Side-chain swaps in a minibinder against a Mucorales decapping subunit

The starting design was a 68-residue, three-helix minibinder with no well-defined modelled position on its target, mRNA-decapping enzyme subunit 1 from Mucorales.

Target sequence: MDLVARKKLNLEVLKRHDPNISDILDQSAHAVVYKFDTEKTSWEKLGYEGVIFLTQGKNAPYFGLYVLNRLSIENFSLHLTDFEEINLTDEFIIYQTSEGVANALWLYEKKDRERILAKILK

Starting binder: GLSEKEYEKVFKKIMKDVEGFLKRYVKDPAKREKIKKAVRKVLRSFGPDNSEIDLINLAYNIVQLEIQ

Predicted complex (target, then binder):
């Protein structure tokens, strides 16, 4: 099977979870989501790991990040309007939520980290 | 791509992992079997021309689709 068939399947899955999604702009094979624990001053896994997609939607908010979770039935989603800062530090894409909580995305594939961040910042 | 031997090992590993996931989150045995059949069919249709992680993601895409 080819890349077109994989994209079609992925898009069908994403639309089941968020009908606003109309296209996949980029993806990475495996991501892990972390939150910063201020009491322990350390990163702790949030419980979402899996393929991550940069998505385009039909209506506002037009762009998002979606992790199809391998650990549970609950998936992770983040719209690009939901955070104020995002940057790549070492191996982590670090962002702050509107509530001021720091989260991080770790992408297994090193080449995907800068590429996806660059698309987010556009 | 995977060799045929690597593909078969990956296939078996994925099916075992998927079975464990389904037992945790899908209580109906008939639904679990339906989803396992769907995963198996998709994995076999994509074959060894895919990386291990691509096959894992395809499997879990089907799981996510069928659970709902």
């Amino acid at each position: 099977m080819d890349l077109v068939a994989r994209k079609k399947l992925n898009l069908e899955v994403l639309k089941r979870h968020d009908p606003n999604i109309s296209d996949i702009l980029d993806q990475s094979a495996h991501a892990v989501v972390y939150k910063f624990d201020t009491e322990k001053t350390s990163w702790e896994k949030l419980g979402y790991e899996g393929v991550i997609f940069l998505t385009q939607g039909k209506n506002a908010p037009y762009f998002g990040l979606y992790v199809l979770n391998r650990l549970s039935i609950e998936n992770f989603s983040l719209h690009l309007t939901d955070f104020e800062e995002i940057n790549l530090t070492d191996e982590f894409i670090i962002y702050q939520t509107s509530e001021g909580v720091a989260n991080a995305l770790w992408l297994y594939e090193k080449k995907d980290r800068e590429r996806i961040l660059a698309k987010i910042l556009k | 791509g995977l060799s045929e031997k690597e593909y078969e090992k990956v296939f078996k590993k994925i099916m075992k992992d998927v079975e464990g996931f389904l037992k945790r989150y899908v209580k109906d045995p008939a639904k679990r079997e339906k989803i396992k059949k769907a995963v198996r069919k998709v994995l076999r249709s994509f074959g060894p021309d895919n990386s291990e992680i691509d096959l894992i993601n395809l499997a879990y895409n089907i799981v996510q689709l069928e659970i709902q």

All structures and outcomes here are model predictions, untested by experiment. Every swap was in the binder, and each mutant was built on and compared with the baseline, the best design up to that point.

1. The mutant carried D17→G and Q64→E; predicted target binding diminished. Neither it nor the starting design docked convincingly, so contacts offered no explanation. Glycine tends to loosen a helix and may have done so in helix 1, while the glutamate added a charge to helix 3.

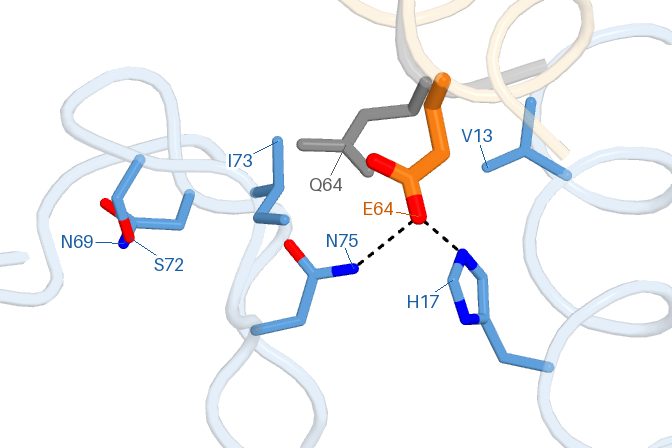
Q64→E near target V13, H17, N69 and N75, with the old side chain gray, the new one orange and target residues blue. Throughout, dashed lines are the polar contacts of just the one model drawn; the text counts only contacts that most of the models share.

2. The computed consequence of F21→Y with L58→R was weakened binding. Both swaps made greasy positions more polar, adding a hydroxyl in helix 1 and a positive charge in helix 3. The binder still had no settled position from which to judge either.

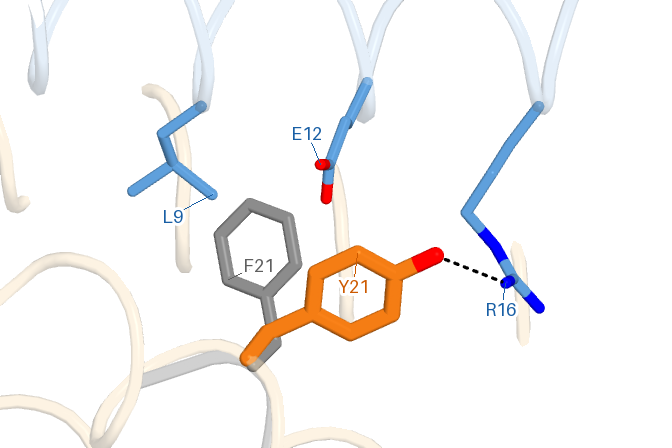
F21→Y with target L9, E12 and R16, the old binder overlaid on the new pose.

3. In silico, N57→L with N61→I lowered affinity for the target. Here two amides, a turn apart on helix 3, became hydrocarbon and gave up their side-chain hydrogen bonding. The extra hydrophobic surface did not yield a reliable docking arrangement.

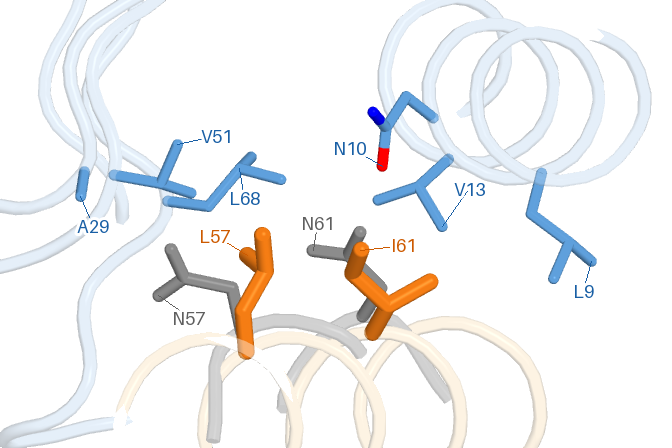
N57→L and N61→I with target L9, N10, V13, A29, V51 and L68.

4. The next mutant combined S45→T, N50→Y and N57→I, and its predicted binding was weaker than the baseline's. It put β-branched residues into helices 2 and 3 and an aromatic ring into the loop between them. Placement remained uncertain, and the starting design stayed the baseline.

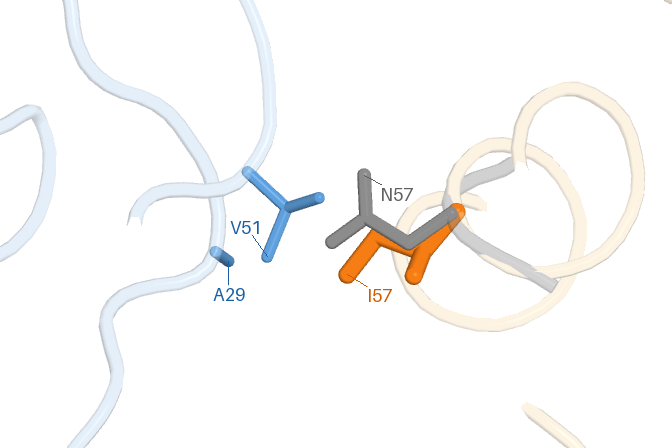
N57→I beside target A29 and V51.

5. The mutant carried L65→Y and Q68→K; modelled target binding was enhanced, and a well-defined complex appeared. Y65, near the end of helix 3, lay against E12, V13 and R16 of a target helix and made a backbone hydrogen bond with R16. K68, at the binder's tail, rested on target R16 and H17. A broad ring and a long lysine stem plausibly suited this mix of aliphatic and polar surface, though their contributions could not be separated. This became the baseline.

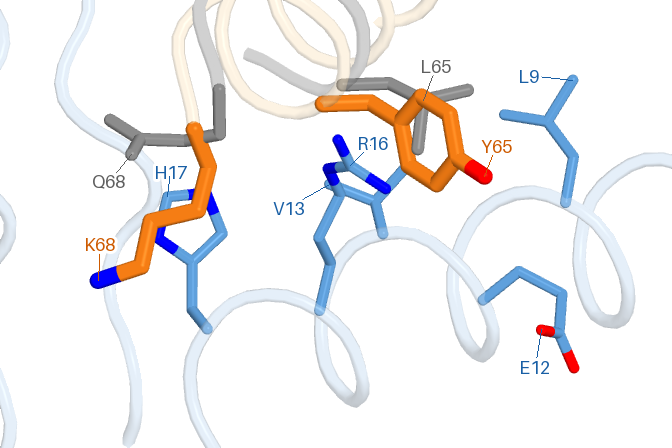
L65→Y and Q68→K with target E12, V13, R16 and H17.

6. The predicted consequence of I53→S, N57→L and K68→E was greatly weakened binding, with no dependable pose. In the baseline, I53 touched target A29, while N57 hydrogen-bonded to that residue's backbone and leaned on target V51. Serine offered less packing surface, leucine could not make the bond, and glutamate reversed the charge at the tail. Any of these could have mattered.

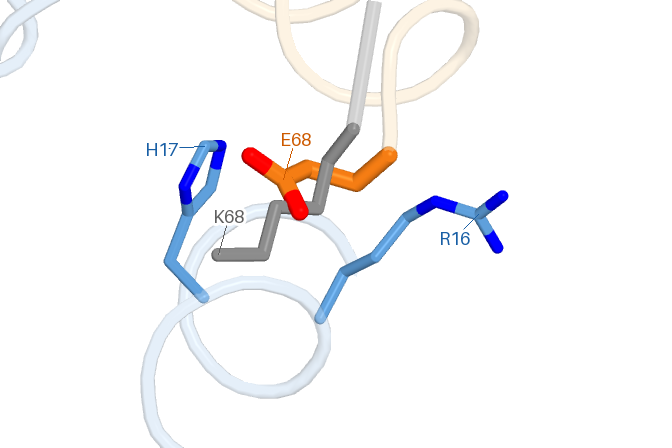
K68→E beside target R16 and H17, the mutant overlaid on the earlier design's pose.

7. In silico, Y25→H with K68→W sharply lowered affinity, and the docking became uncertain. Y25, on helix 1, had covered target S72 and I73 and hydrogen-bonded to the backbone of target L71. Histidine may have been too short to hold that loop, or the rigid indole may have fitted target R16 and H17 less well than a flexible lysine.

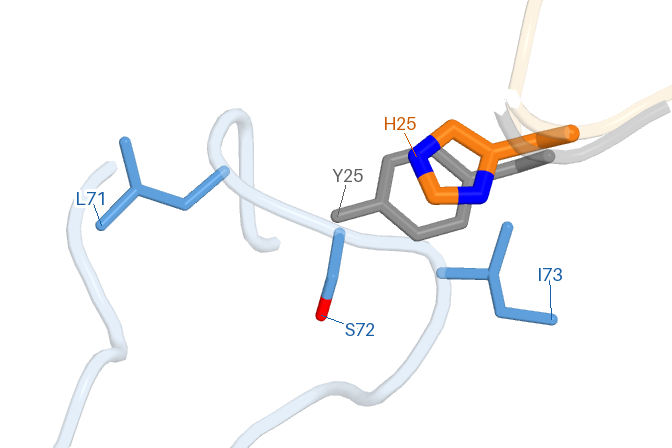
Y25→H with target L71, S72 and I73.

8. For Q64→Y with Y65→H, computed binding was far weaker than the baseline's, and no clear complex formed. Q64 had sat against target L68, its amide bonding to target N75 and the backbone of N69 and S72. Tyrosine may have been too bulky for that recess, while histidine at 65 offered the target helix a smaller, more polar ring.

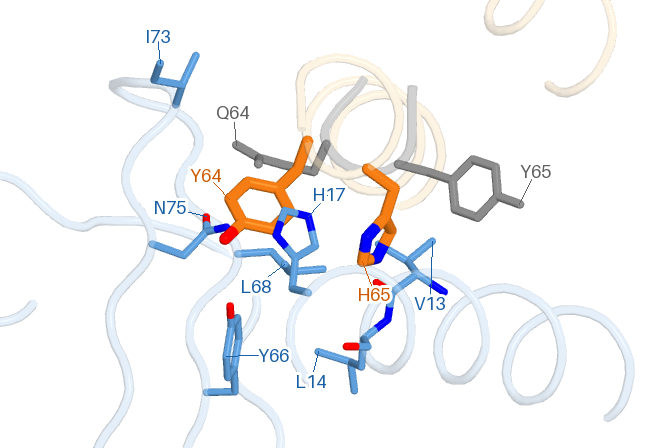
Q64→Y and Y65→H with target V13, H17, L68 and N75, the mutant overlaid on the earlier design's pose.

9. The mutant carried F21→Y, Y25→L and L58→K; predicted target binding diminished greatly, and the pose was lost. F21 and Y25 had lain together on target S72 and I73, and both rings were altered at once. L58 had only grazed target L9, but lysine there brought a positive charge toward the helix bearing target R6, another possible cost.

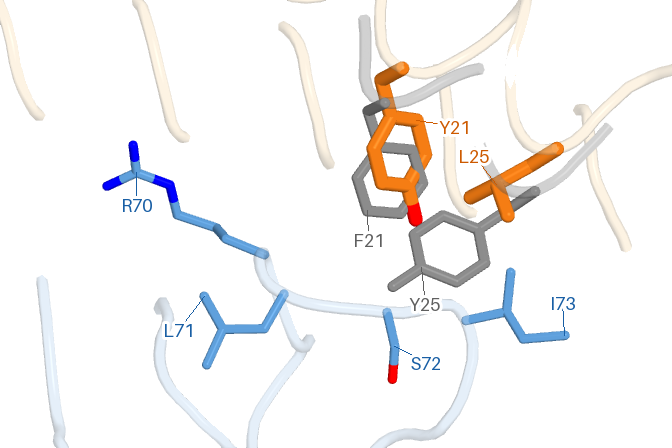
F21→Y and Y25→L with target R70, L71, S72 and I73.

10. The modelled consequence of I53→K, Q64→D and I67→L was much weaker binding, again without a trustworthy pose. Lysine put a charge where isoleucine had met target A29. Aspartate was shorter than glutamine and could not donate hydrogen bonds to the target's backbone. Even the conservative leucine reshaped a contact, that of binder I67 with target I73.

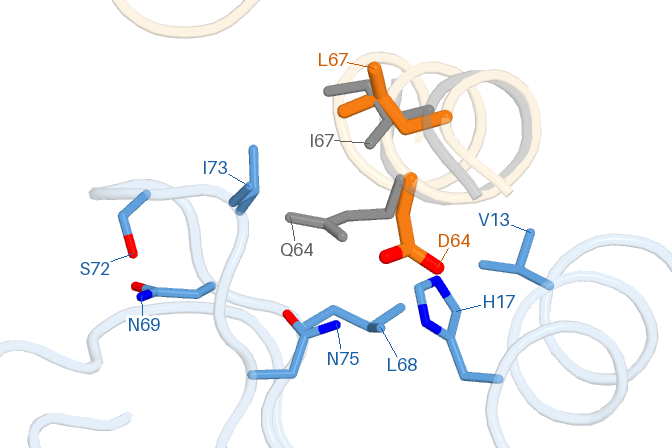
Q64→D and I67→L with target H17, L68, N69, I73 and N75, the mutant overlaid on the earlier design's pose.

11. In silico, F21→H with I53→Y lowered affinity steeply and left the binder without a firm placement. Histidine made the contact with target S72 and I73 more polar, and tyrosine put a large ring where a compact side chain had met target A29. Poorer packing at either site could account for the loss.

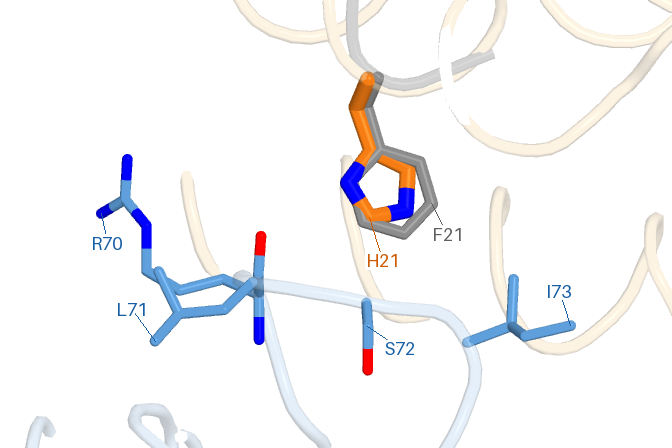
F21→H with target R70, L71, S72 and I73.

12. With F46→W and N57→W, predicted binding was far below the baseline's, and the complex was no longer well defined. F46, on helix 2, had rested on target R6. Both swaps added bulk, and an indole at 57 was unlikely to reproduce the short amide's bond to the backbone of target A29.

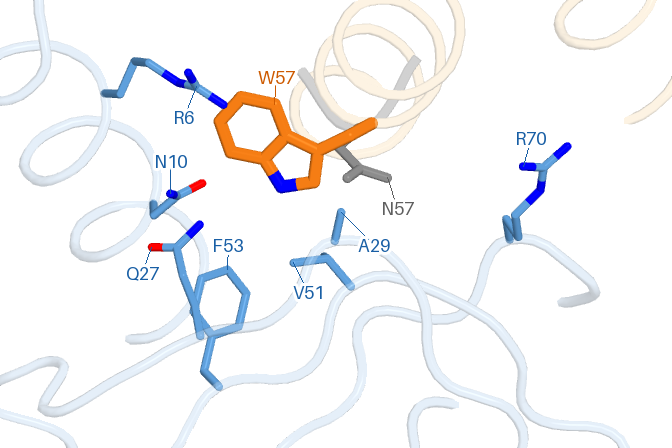
N57→W with target residues including A29, V51, F53 and R70.

13. The mutant carried F46→L, Y60→H and Q64→L; computed target binding was greatly enhanced. L46 touched target M1 instead of R6. H60 stayed against target R70, as tyrosine had, and added a hydrogen bond to the backbone of target N69. L64 kept the packing on target L68 and the backbone bond with H17 but gave up glutamine's side-chain bonds. Binder Y25 also lost its bond to target L71, and binder I56 its contact with R70. A better-placed polar ring at 60 and a side chain cheaper to bury at 64 may have outweighed these losses. All three swaps entered the baseline.

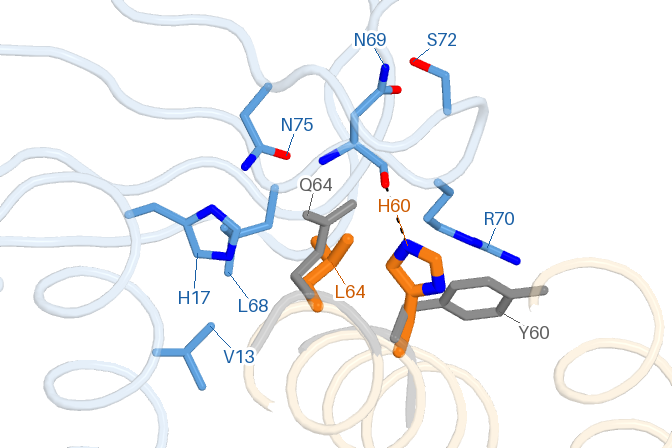
Y60→H and Q64→L with target H17, L68, N69, R70 and N75.

14. The predicted consequence of L58→M with L64→E was weakened binding, despite new contacts. M58 reached target L9 as well as R6, E64 hydrogen-bonded to target H17 and N75, and binder H60 and I56 packed more extensively on the target's loop. However, binder D54 lost its salt bridge with target R6, and binder N61 its contact with V13. The new bonds may not have repaid the cost of stripping water from a carboxylate beside target L68.

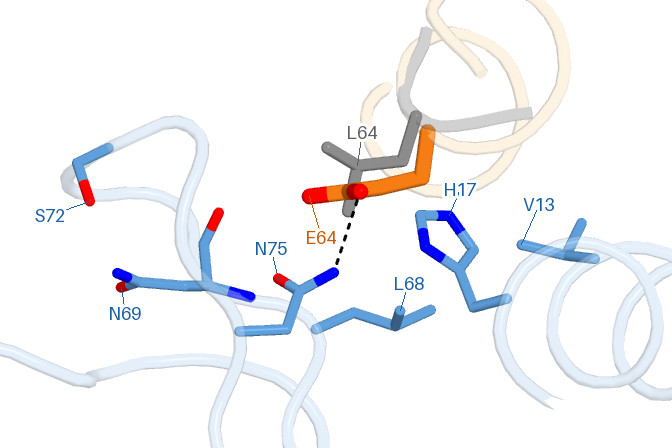
L64→E with target V13, H17, L68 and N75.

15. In silico, N50→P with L58→F raised affinity for the target. Where leucine had touched only target R6, F58 spread across R6, L9 and N10. P50 gave up asparagine's hydrogen bond to R6 and scarcely touched it, but may have stiffened the binder's loop. Binder D49 took over the R6 salt bridge from D54, L46 gained contact with R6, and S45 formed a backbone-to-backbone bond with target M1. The pair appeared to seat the target's N-terminal end better, and both swaps were kept.

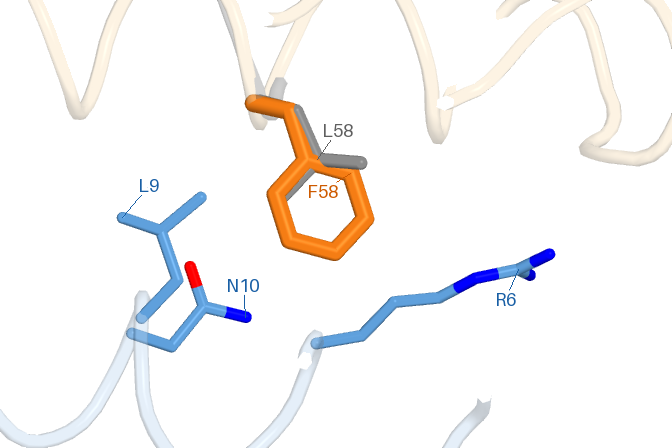
L58→F against target R6, L9 and N10.

16. For Y25→I with N57→I, modelled binding was much weaker than the baseline's, and the docking became unreliable. Isoleucine could supply neither the flat ring that covered target S72 and I73 nor the amide that bonded to the backbone of target A29. Both positions had featured in earlier losses, though never alone.

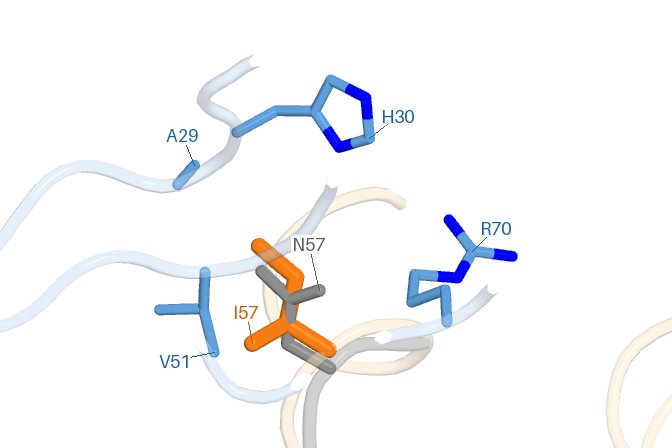
N57→I with target A29, H30, V51 and R70, the mutant overlaid on the earlier design's pose.

17. The mutant carried Y25→A and N61→L; predicted target binding diminished greatly, although a pose survived. A25 left target S72 and only brushed I73. N61 had hydrogen-bonded to target N10 and touched V13 and L68; leucine packed on L9, N10 and V13 without that bond. Binder F21 and I56 gained contact with target R70, and binder R24 bonded to the backbone of L71. Meanwhile, binder S45 lost its bond to target M1, and L46 and D49 let go of R6, suggesting that the binder had shifted toward the target's loop.

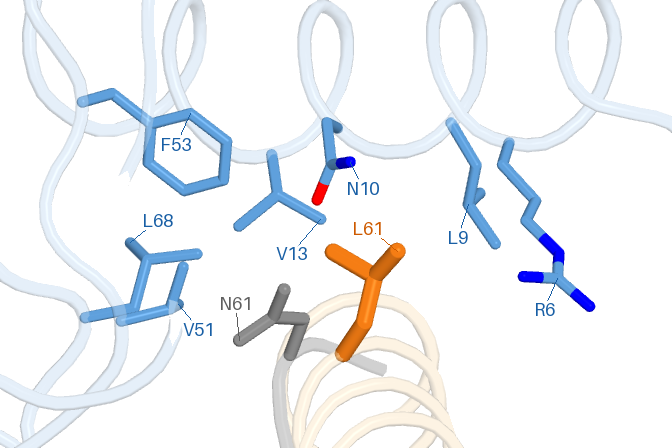
N61→L with target L9, N10, V13 and L68.

18. The computed consequence of L64→I with Y65→R was severely weakened binding, with no credible pose. Isoleucine kept position 64 greasy but moved the branch point, perhaps spoiling the fit on target L68. Arginine removed the ring lying on target V13 and, although it might have paired with E12, risked repulsion from R16.

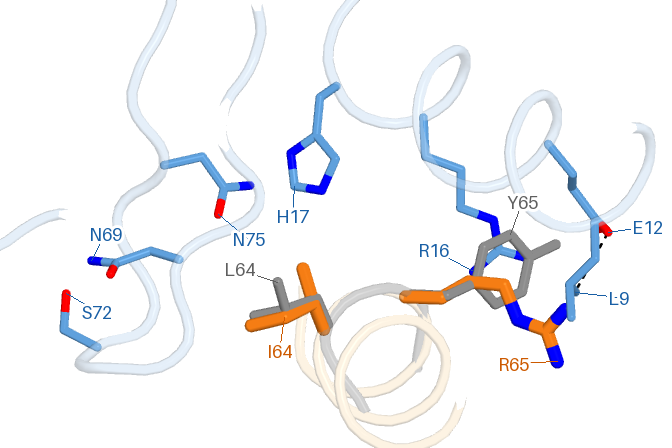
L64→I and Y65→R with target E12, R16, H17, N69 and N75.

19. In silico, P50→D with K68→E lowered affinity greatly, even though both acids lay near target arginines. D50 formed a salt bridge with target R6, but binder D49 lost its own, L46 left R6, and the bond from S45 to target M1 disappeared. E68 still touched target R16, without a salt bridge, and no longer reached H17. Losing the proline may have unsettled the loop, with one ion pair merely replacing another.

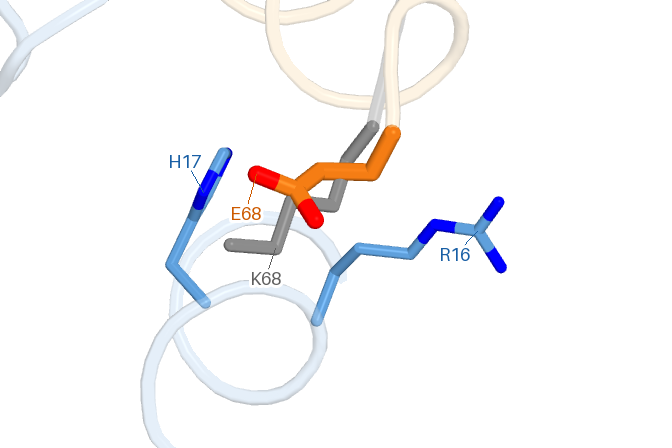
K68→E beside target R16 and H17.

The best design was mutant 15, predicted to bind far more strongly than the start and with a well-defined interface. It carried F46→L, N50→P, L58→F, Y60→H, Q64→L, L65→Y and Q68→K.

Final binder: GLSEKEYEKVFKKIMKDVEGFLKRYVKDPAKREKIKKAVRKVLRSLGPDPSEIDLINFAHNIVLYEIK

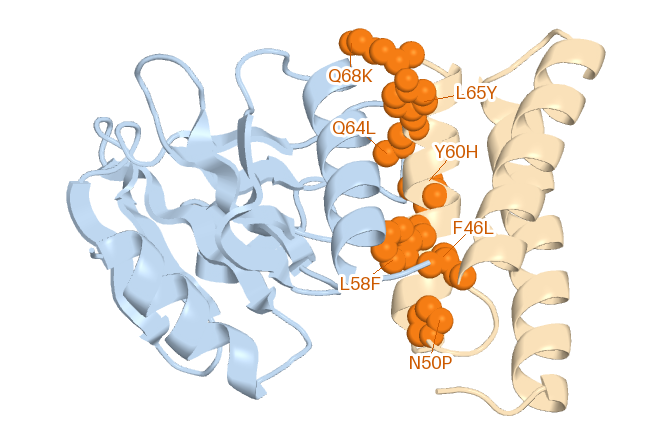
The final complex, with the target pale blue, the binder pale orange and side chains that differ from the start as orange spheres.

No swap was tried alone, so the preference at each position remained an inference. The predictions favored binder helix 3 as the main contact, with broad or greasy side chains along the target helix: F58 on target R6, L9 and N10, I62 on L9, and Y65 on E12, V13 and R16. Beside them, binder L64 met target L68, and the binder's terminal lysine lay on R16 and H17. Compact polar groups suited the sites that offered hydrogen bonds: binder N57 for the backbone of target A29, H60 for the backbone of N69, and N61 for N10.

At the edges, the models favored aromatic F21 and Y25, together with aliphatic I67, over the target's S72–I73 loop, and I53 against target A29. Around target M1 and R6 they favored the binder's S45 backbone, L46 and an acid at 49 followed by proline.

The changes to avoid were those that recurred in mutants with weaker predicted binding: hydrophobic replacements for binder N57 or N61, any departure from F21, Y25, I53 or Y65, a positive charge at 58, and an acid at 64 or 68. A new hydrogen bond or salt bridge did not by itself ensure a predicted gain, particularly when established contacts were lost with it.